# Side-chain changes in a minibinder against a Bacteroidota phosphatase

A loop phenylalanine, followed by a glutamate and a short helix bearing proline and tyrosine, marked the site studied on this Bacteroidota protein-tyrosine-phosphatase.

Target sequence: MNVLFVCLGNVCRSPIAEALLKKKYSENGIEFEVDSAGFEPYHINKSPDEKAIRTAKYYGLELTGKSRLFVKADFDRFDKIYGMDTQNIRDIKELARSDEDLKKVDYILNLLEPGKNKTLADPFHTGIENCHVIFKKLDKATDVLVEEVKKSLLV

Starting 68-residue minibinder: MTREEMFRILEAAREEVGKLTPGNEYQLELLKEGVSLEDVYRRTSEFRRRSKAELDRELEREEGRHRR

A model of the two together, with the target as the first chain:
Amino acid sequence: MNVLFVCLGNVCRSPIAEALLKKKYSENGIEFEVDSAGFEPYHINKSPDEKAIRTAKYYGLELTGKSRLFVKADFDRFDKIYGMDTQNIRDIKELARSDEDLKKVDYILNLLEPGKNKTLADPFHTGIENCHVIFKKLDKATDVLVEEVKKSLLV
Amino acid sequence: MTREEMFRILEAAREEVGKLTPGNEYQLELLKEGVSLEDVYRRTSEFRRRSKAELDRELEREEGRHRR
Repeated sequence: MNVLFVCLGNVCRSPIAEALLKKKYSENGIEFEVDSAGFEPYHINKSPDEKAIRTAKYYGLELTGKSRLFVKADFDRFDKIYGMDTQNIRDIKELARSDEDLKKVDYILNLLEPGKNKTLADPFHTGIENCHVIFKKLDKATDVLVEEVKKSLLV
Repeated sequence: MTREEMFRILEAAREEVGKLTPGNEYQLELLKEGVSLEDVYRRTSEFRRRSKAELDRELEREEGRHRR
């Protein structure tokens, strides 16, 4: 299952989710594609936010890559597209071309509480404590996702 | 990044999809008016915050109607 994580800036929430799932896929011998994207061109080609980098490093994880915009071709590349908050979901759905595209879209925290549409707030202008909270929630959500993928590959 | 680079990125995205998200449309309008990149970013952030509040209220109403 190829997975895309989306947040506004592609500098905190989605890079963390991407790095978490990449590590978990690798640890389980899973070779599916994982990436992240956003909607804010101001951040294009910037590395992840420094607070996000420090938070991930505290938990033994390296953030890599650079911010990019979500594009409609992402609907073809990925089987699942996870947004972090209501704005992300609206922006992704605005660019969807069909009901098949829409079916790929969900809130990341619905992995933990299906159907609740709970959101991860943007930590960009907040203290590092919020980055730790975000990291822990994404860690749990990506654990659920990996287990779903493992079940689909095994009997 | 320059104002011209951001303008080209947004125009290319619009050509590829046929439209932009509301926030990106707002950015394009500000760039055409000569607004600095820092002010484009700041004003778009404000625009998105107001739009998010409106969307959240709309989704709450829809969720209440469809939870039966």

No experiments informed this work; all structures and binding effects were predicted by computation.

In the starting model, binder helix 1 lay against target Pro41, Tyr42, Ile44 and Lys72. Helix 2 met the target's Phe39 loop, and helix 3 ran from target Tyr42 to Thr86. Each candidate was made from the baseline, the best design up to that point, and compared with it.

## Leu55→Glu

Leu55→Glu, in binder helix 3, left predicted binding about the same and was not retained. Leucine had rested against target Thr86 and Arg90, whereas glutamate gave up Thr86 and formed a salt bridge with Arg90. The new charge pair may have offset the lost packing.

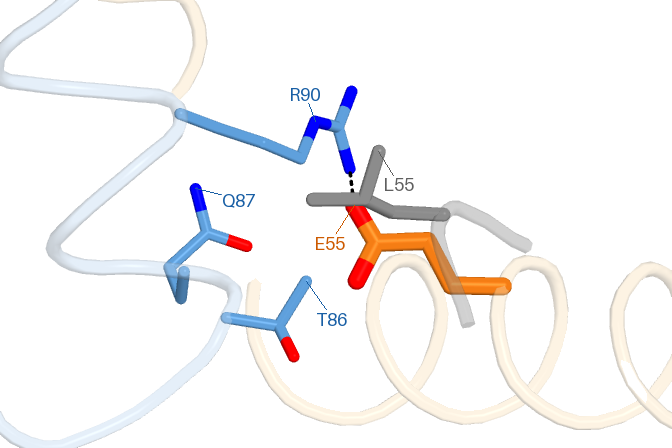
Leu55→Glu beside target Thr86, Gln87 and Arg90, with the old side chain gray, the new one orange and target residues blue. Each close-up shows one of several predicted models, with close polar atoms joined by dashes; the discussion ignores those that don't recur across predictions.

## Glu16→Lys and Arg48→Glu

The candidate combining Glu16→Lys in helix 1 with Arg48→Glu in helix 3 ranked far lower. Binder Glu16 had contacted target Lys72, while Arg48 had touched target Leu8, hydrogen-bonded to the Phe39 backbone and paired with Glu40. Either charge reversal could have caused repulsion, but no reliable pose emerged and their effects could not be separated.

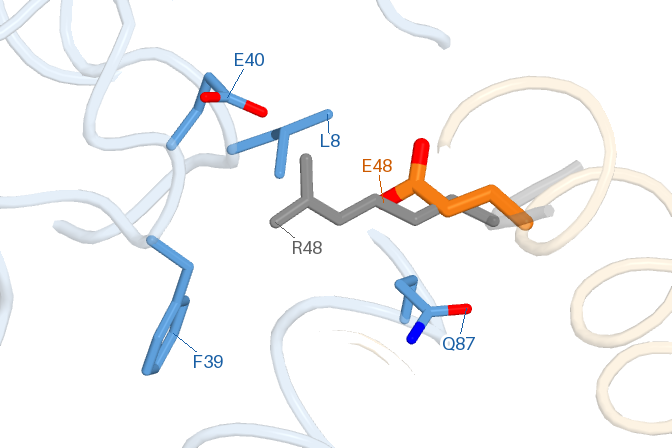
Arg48→Glu, superimposed on the earlier pose, near target Leu8, Phe39 and Glu40.

## Arg48→Leu

Arg48→Leu alone was predicted to impair binding severely. The binder could not be placed with confidence, but leucine could supply neither the salt bridge to target Glu40 nor the hydrogen bond to Phe39. Hydrophobic bulk was apparently no substitute for arginine's charged tip.

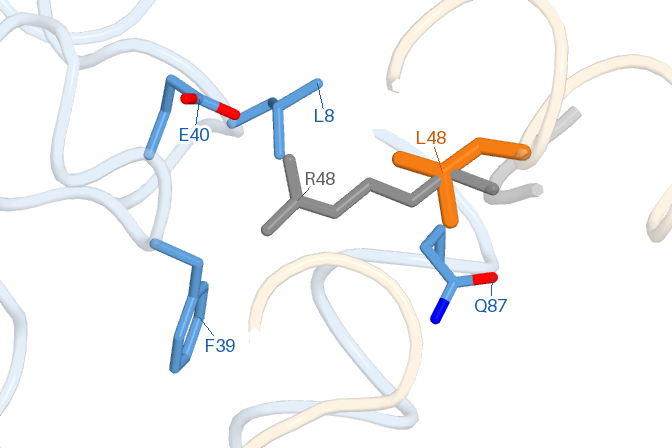
Arg48→Leu with target Leu8, Phe39, Glu40 and Gln87.

## Glu16→Arg

Glu16→Arg scored below the baseline. It replaced an acidic neighbor of target Lys72 with a positive one, so repulsion was plausible, although the new pose was too uncertain to show it.

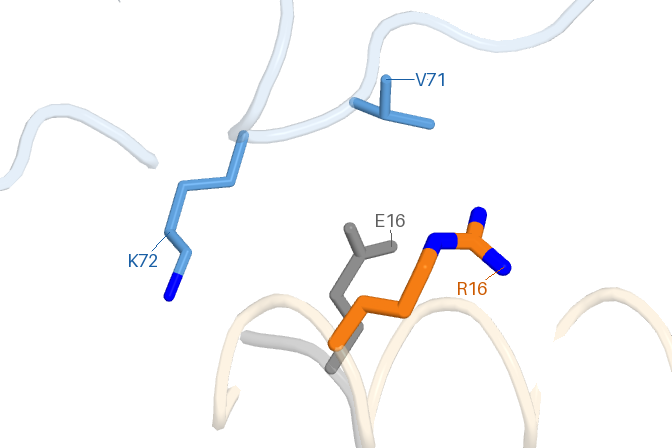
Glu16→Arg beside target Val71 and Lys72.

## Lys19→Tyr and Gln27→Leu

Together, Lys19→Tyr in the loop after helix 1 and Gln27→Leu in helix 2 were computed to be unfavorable. The lysine had bonded to both the backbone and the carboxylate of target Glu94, and the glutamine had hydrogen-bonded to target Glu40 while touching Pro41. No dependable pose remained, and either mutation could have been responsible.

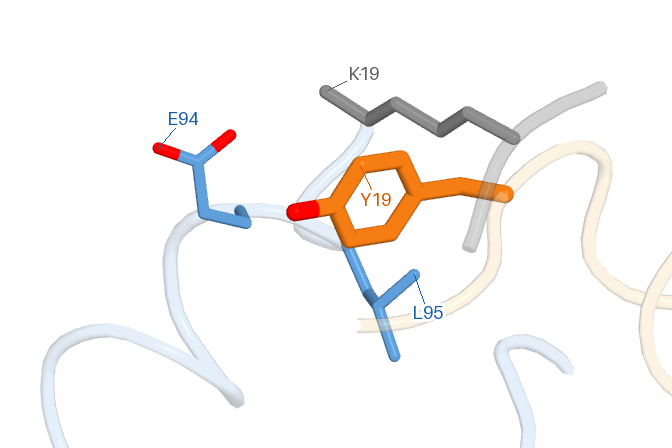
Lys19→Tyr near target Glu94 and Leu95.

## Glu63→Thr

Glu63→Thr, late in helix 3, was predicted to improve binding greatly, and this candidate became the baseline. Glutamate had made no consistent contact, and threonine only grazed target Asn117. Elsewhere, binder Pro22 gained packing against target Arg90, and binder Arg48 gained packing and a backbone hydrogen bond with target Gln87. The local contact hardly explained the gain; removing a charge may have let the binder settle differently.

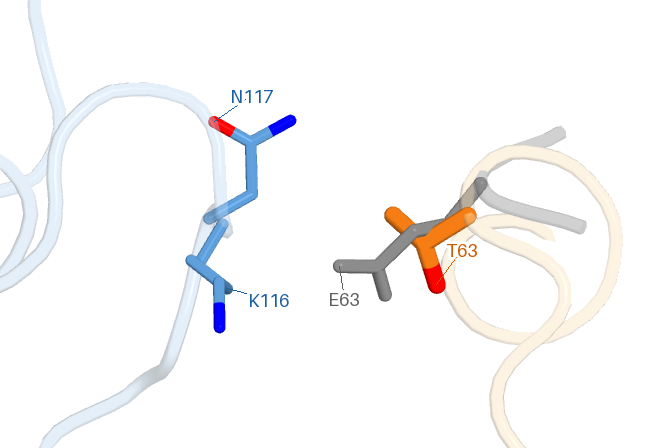
Glu63→Thr near target Lys116 and Asn117, with the old binder superimposed on the new pose.

## Asn24→Ile

With Asn24→Ile in helix 2, the design was far less likely to bind, by the model. Asparagine had hydrogen-bonded to the backbone of target Phe39, which an isoleucine side chain could not do. That loss may explain why the complex had no well-defined arrangement.

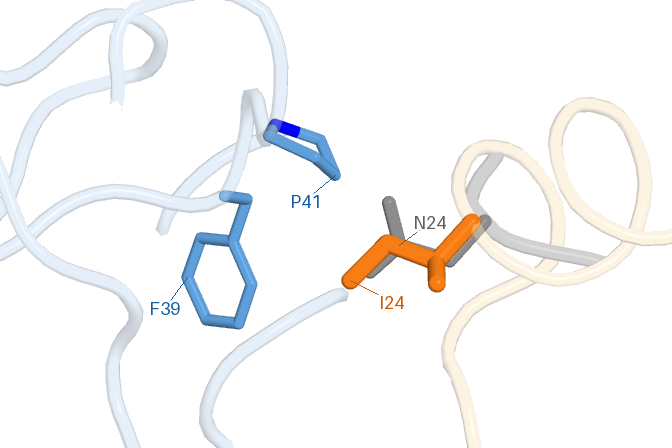
Asn24→Ile beside target Phe39 and Pro41.

## Val17→Phe

Val17→Phe, in helix 1, ranked higher and was carried forward. Valine had scarcely reached target Lys72 and Leu95, whereas the ring packed against both and against Phe70 and Val71. Filling this largely nonpolar patch seemingly outweighed the loss of the salt bridge between binder Lys19 and target Glu94.

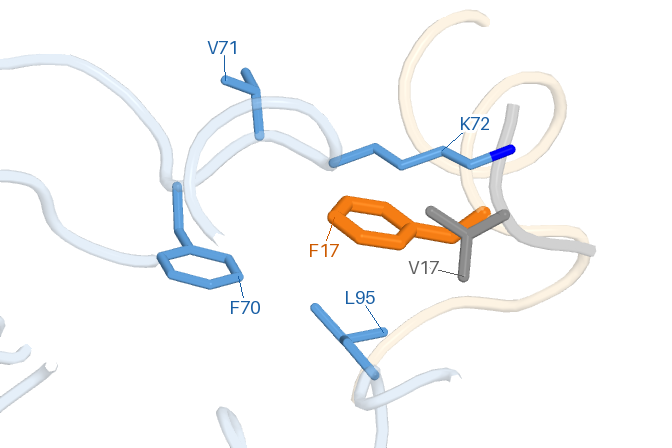
Val17→Phe among target Phe70, Val71, Lys72 and Leu95.

## Asp56→Asn

The helix 3 mutation Asp56→Asn was predicted to impair binding. Both residues hydrogen-bonded to target Thr86, so that contact did not explain the result. Binder Pro22 and Ser51 lost contact with target Arg90, and binder Leu55 with target Gln87, suggesting a shift that salt bridges gained elsewhere did not repay.

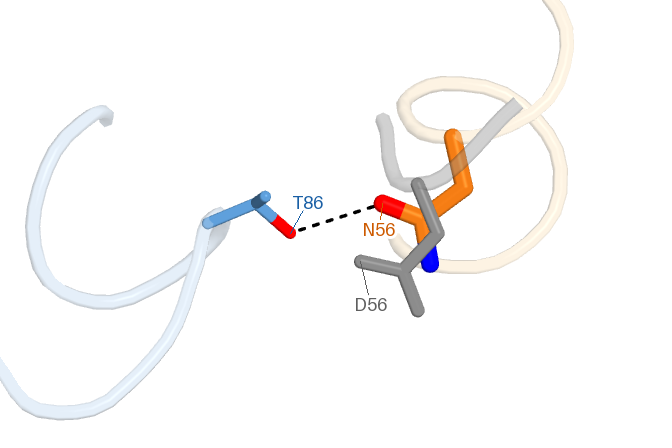
Asp56→Asn next to target Thr86.

## Glu16→Tyr

Glu16→Tyr scored far below the baseline. Glutamate had hydrogen-bonded to the backbone of target Lys72; tyrosine lay against target Val71 and Lys72 and bonded through its own backbone instead. Taken with the arginine result, this suggested a preference for an acidic side chain here that extra packing could not satisfy.

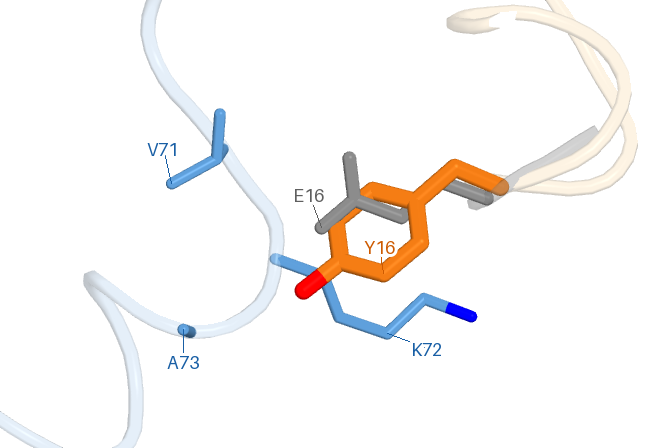
Glu16→Tyr with target Val71, Lys72 and Ala73.

## Leu55→Val

Leu55→Val was computed to be unfavorable. Leucine had spanned target Thr86, Gln87 and Arg90 in this baseline, but valine reached only Arg90, and other binder contacts with Gln87 and Arg90 also disappeared. Since glutamate had been tolerated earlier, valine's short reach or weaker helix propensity was a likelier cause than a strict need for leucine.

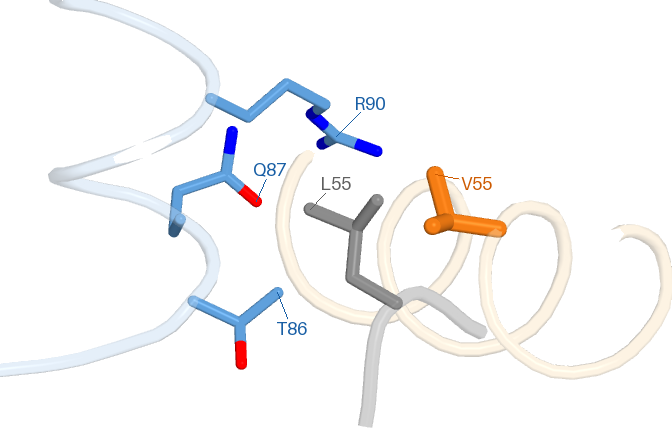
Leu55→Val facing target Thr86, Gln87 and Arg90.

## Phe17→Trp and Arg48→Ala

Pairing Phe17→Trp with Arg48→Ala gave a candidate that ranked far lower. Tryptophan kept the smaller ring's contacts and added target Phe75, while alanine lost arginine's hold on target Leu8, Phe39, Glu40 and Gln87. The earlier Arg48→Leu result pointed to the missing arginine, and the effect of tryptophan alone remained unknown.

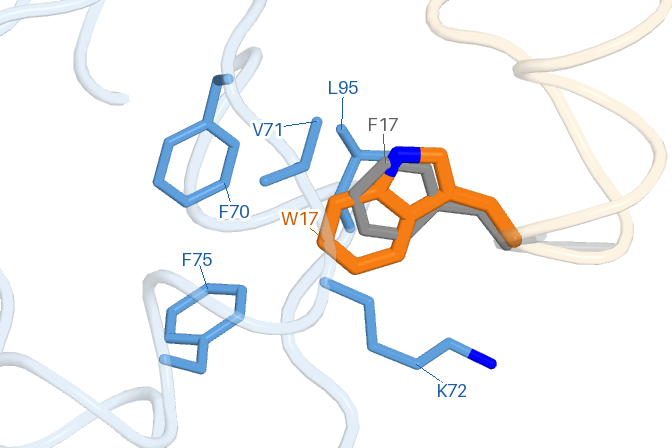
Phe17→Trp among target Phe70, Val71, Lys72, Phe75 and Leu95.

## Ser51→Asp and Lys52→Leu

Ser51→Asp and Lys52→Leu, neighbors in helix 3, together scored above the baseline and were both kept. Aspartate replaced serine's hydrogen bond to target Arg90 with a salt bridge and added a hydrogen bond to target Gln87. Leucine lay against target Asp85 and Gln87, as lysine had. The new polar contacts offered a plausible explanation, but neither mutation was tested alone.

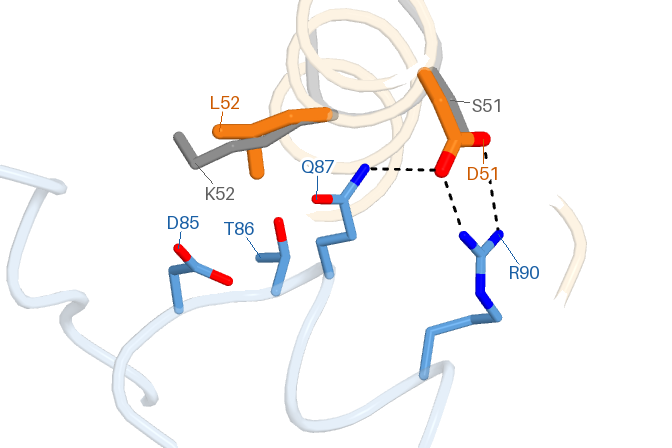
Ser51→Asp and Lys52→Leu with target Asp85, Thr86, Gln87 and Arg90.

## Leu10→Arg

Leu10→Arg, in helix 1, made binding far less likely, by the model. Both side chains touched target Pro41, but binder Leu37 lost its contact with target Tyr42. These modest changes did not account for so large an effect, which may have reflected the cost of placing a charge against a nonpolar surface.

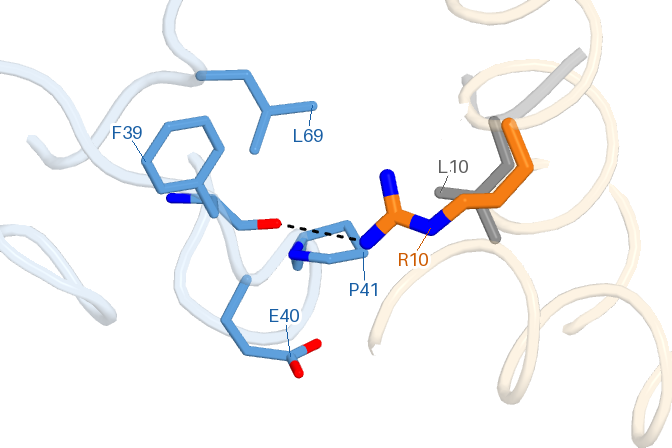
Leu10→Arg near target Phe39, Glu40, Pro41 and Leu69.

## Lys19→Ile

Lys19→Ile ranked about level with the baseline and was not adopted. Lysine had hydrogen-bonded to the backbone of target Glu94 and leaned on Leu95, while isoleucine merely brushed both. Those lysine contacts therefore seemed to contribute little in this background.

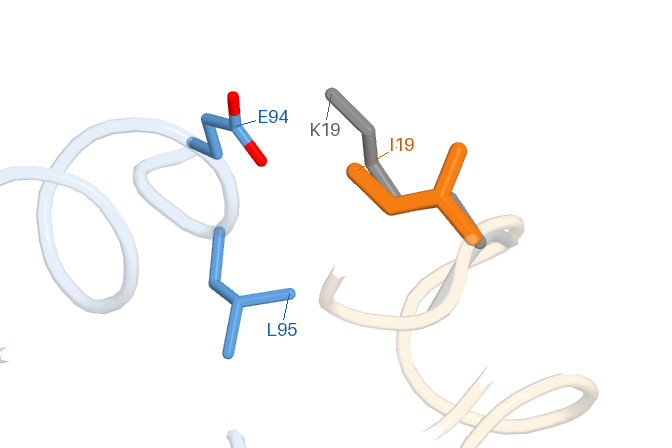
Lys19→Ile beside target Glu94 and Leu95.

## Leu37→Phe

Leu37→Phe, in helix 3, was computed to be roughly neutral, leaving the baseline in place. Either residue packed against target Tyr42. Binder Pro22 gained contact with target Glu94, while binder Tyr41 lost its hydrogen bond and packing with target His43, changes that may have canceled out.

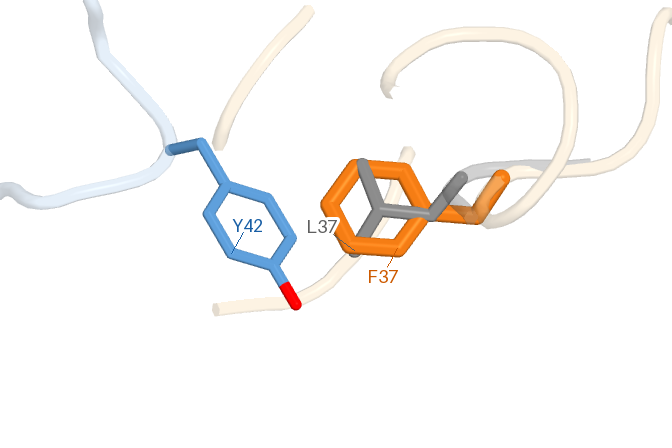
Leu37→Phe next to target Tyr42.

## The design with Val17→Phe, Ser51→Asp, Lys52→Leu and Glu63→Thr

The best design carried these four mutations, ranked far higher than the start and had a confidently predicted interface.

Final sequence: MTREEMFRILEAAREEFGKLTPGNEYQLELLKEGVSLEDVYRRTSEFRRRDLAELDRELERETGRHRR

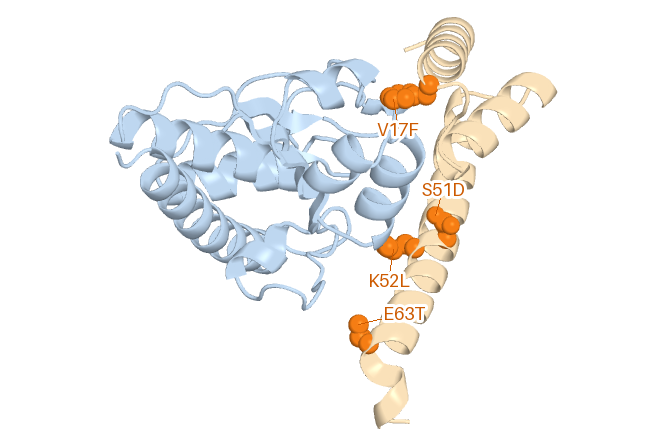
The final complex, with the target pale blue, the binder pale orange and side chains that differ from the start as orange spheres.

## What the predictions favored

At the target's Phe39–Glu40 loop, the predictions favored specific polar partners: binder Asn24 for the backbone and Arg48 for the carboxylate. Near target Lys72, they favored an acid at binder position 16 and a phenyl ring at 17 that reached Phe70, Val71 and Leu95. Against target Pro41, leucine at binder position 10 was much preferred to arginine.

Along target residues 85–90, the preferred helix 3 combined Asp51 and Leu52 with Asp56 and a side chain longer than valine at 55. Threonine was strongly favored over glutamate at binder position 63 despite minimal contact, while positions 19 and 37 tolerated isoleucine and phenylalanine, respectively, without benefit.

By the model, the binder changes to avoid were replacing Arg48 or Glu16, making position 24 nonpolar, putting a positive charge at 10, shortening 55 and neutralizing Asp56.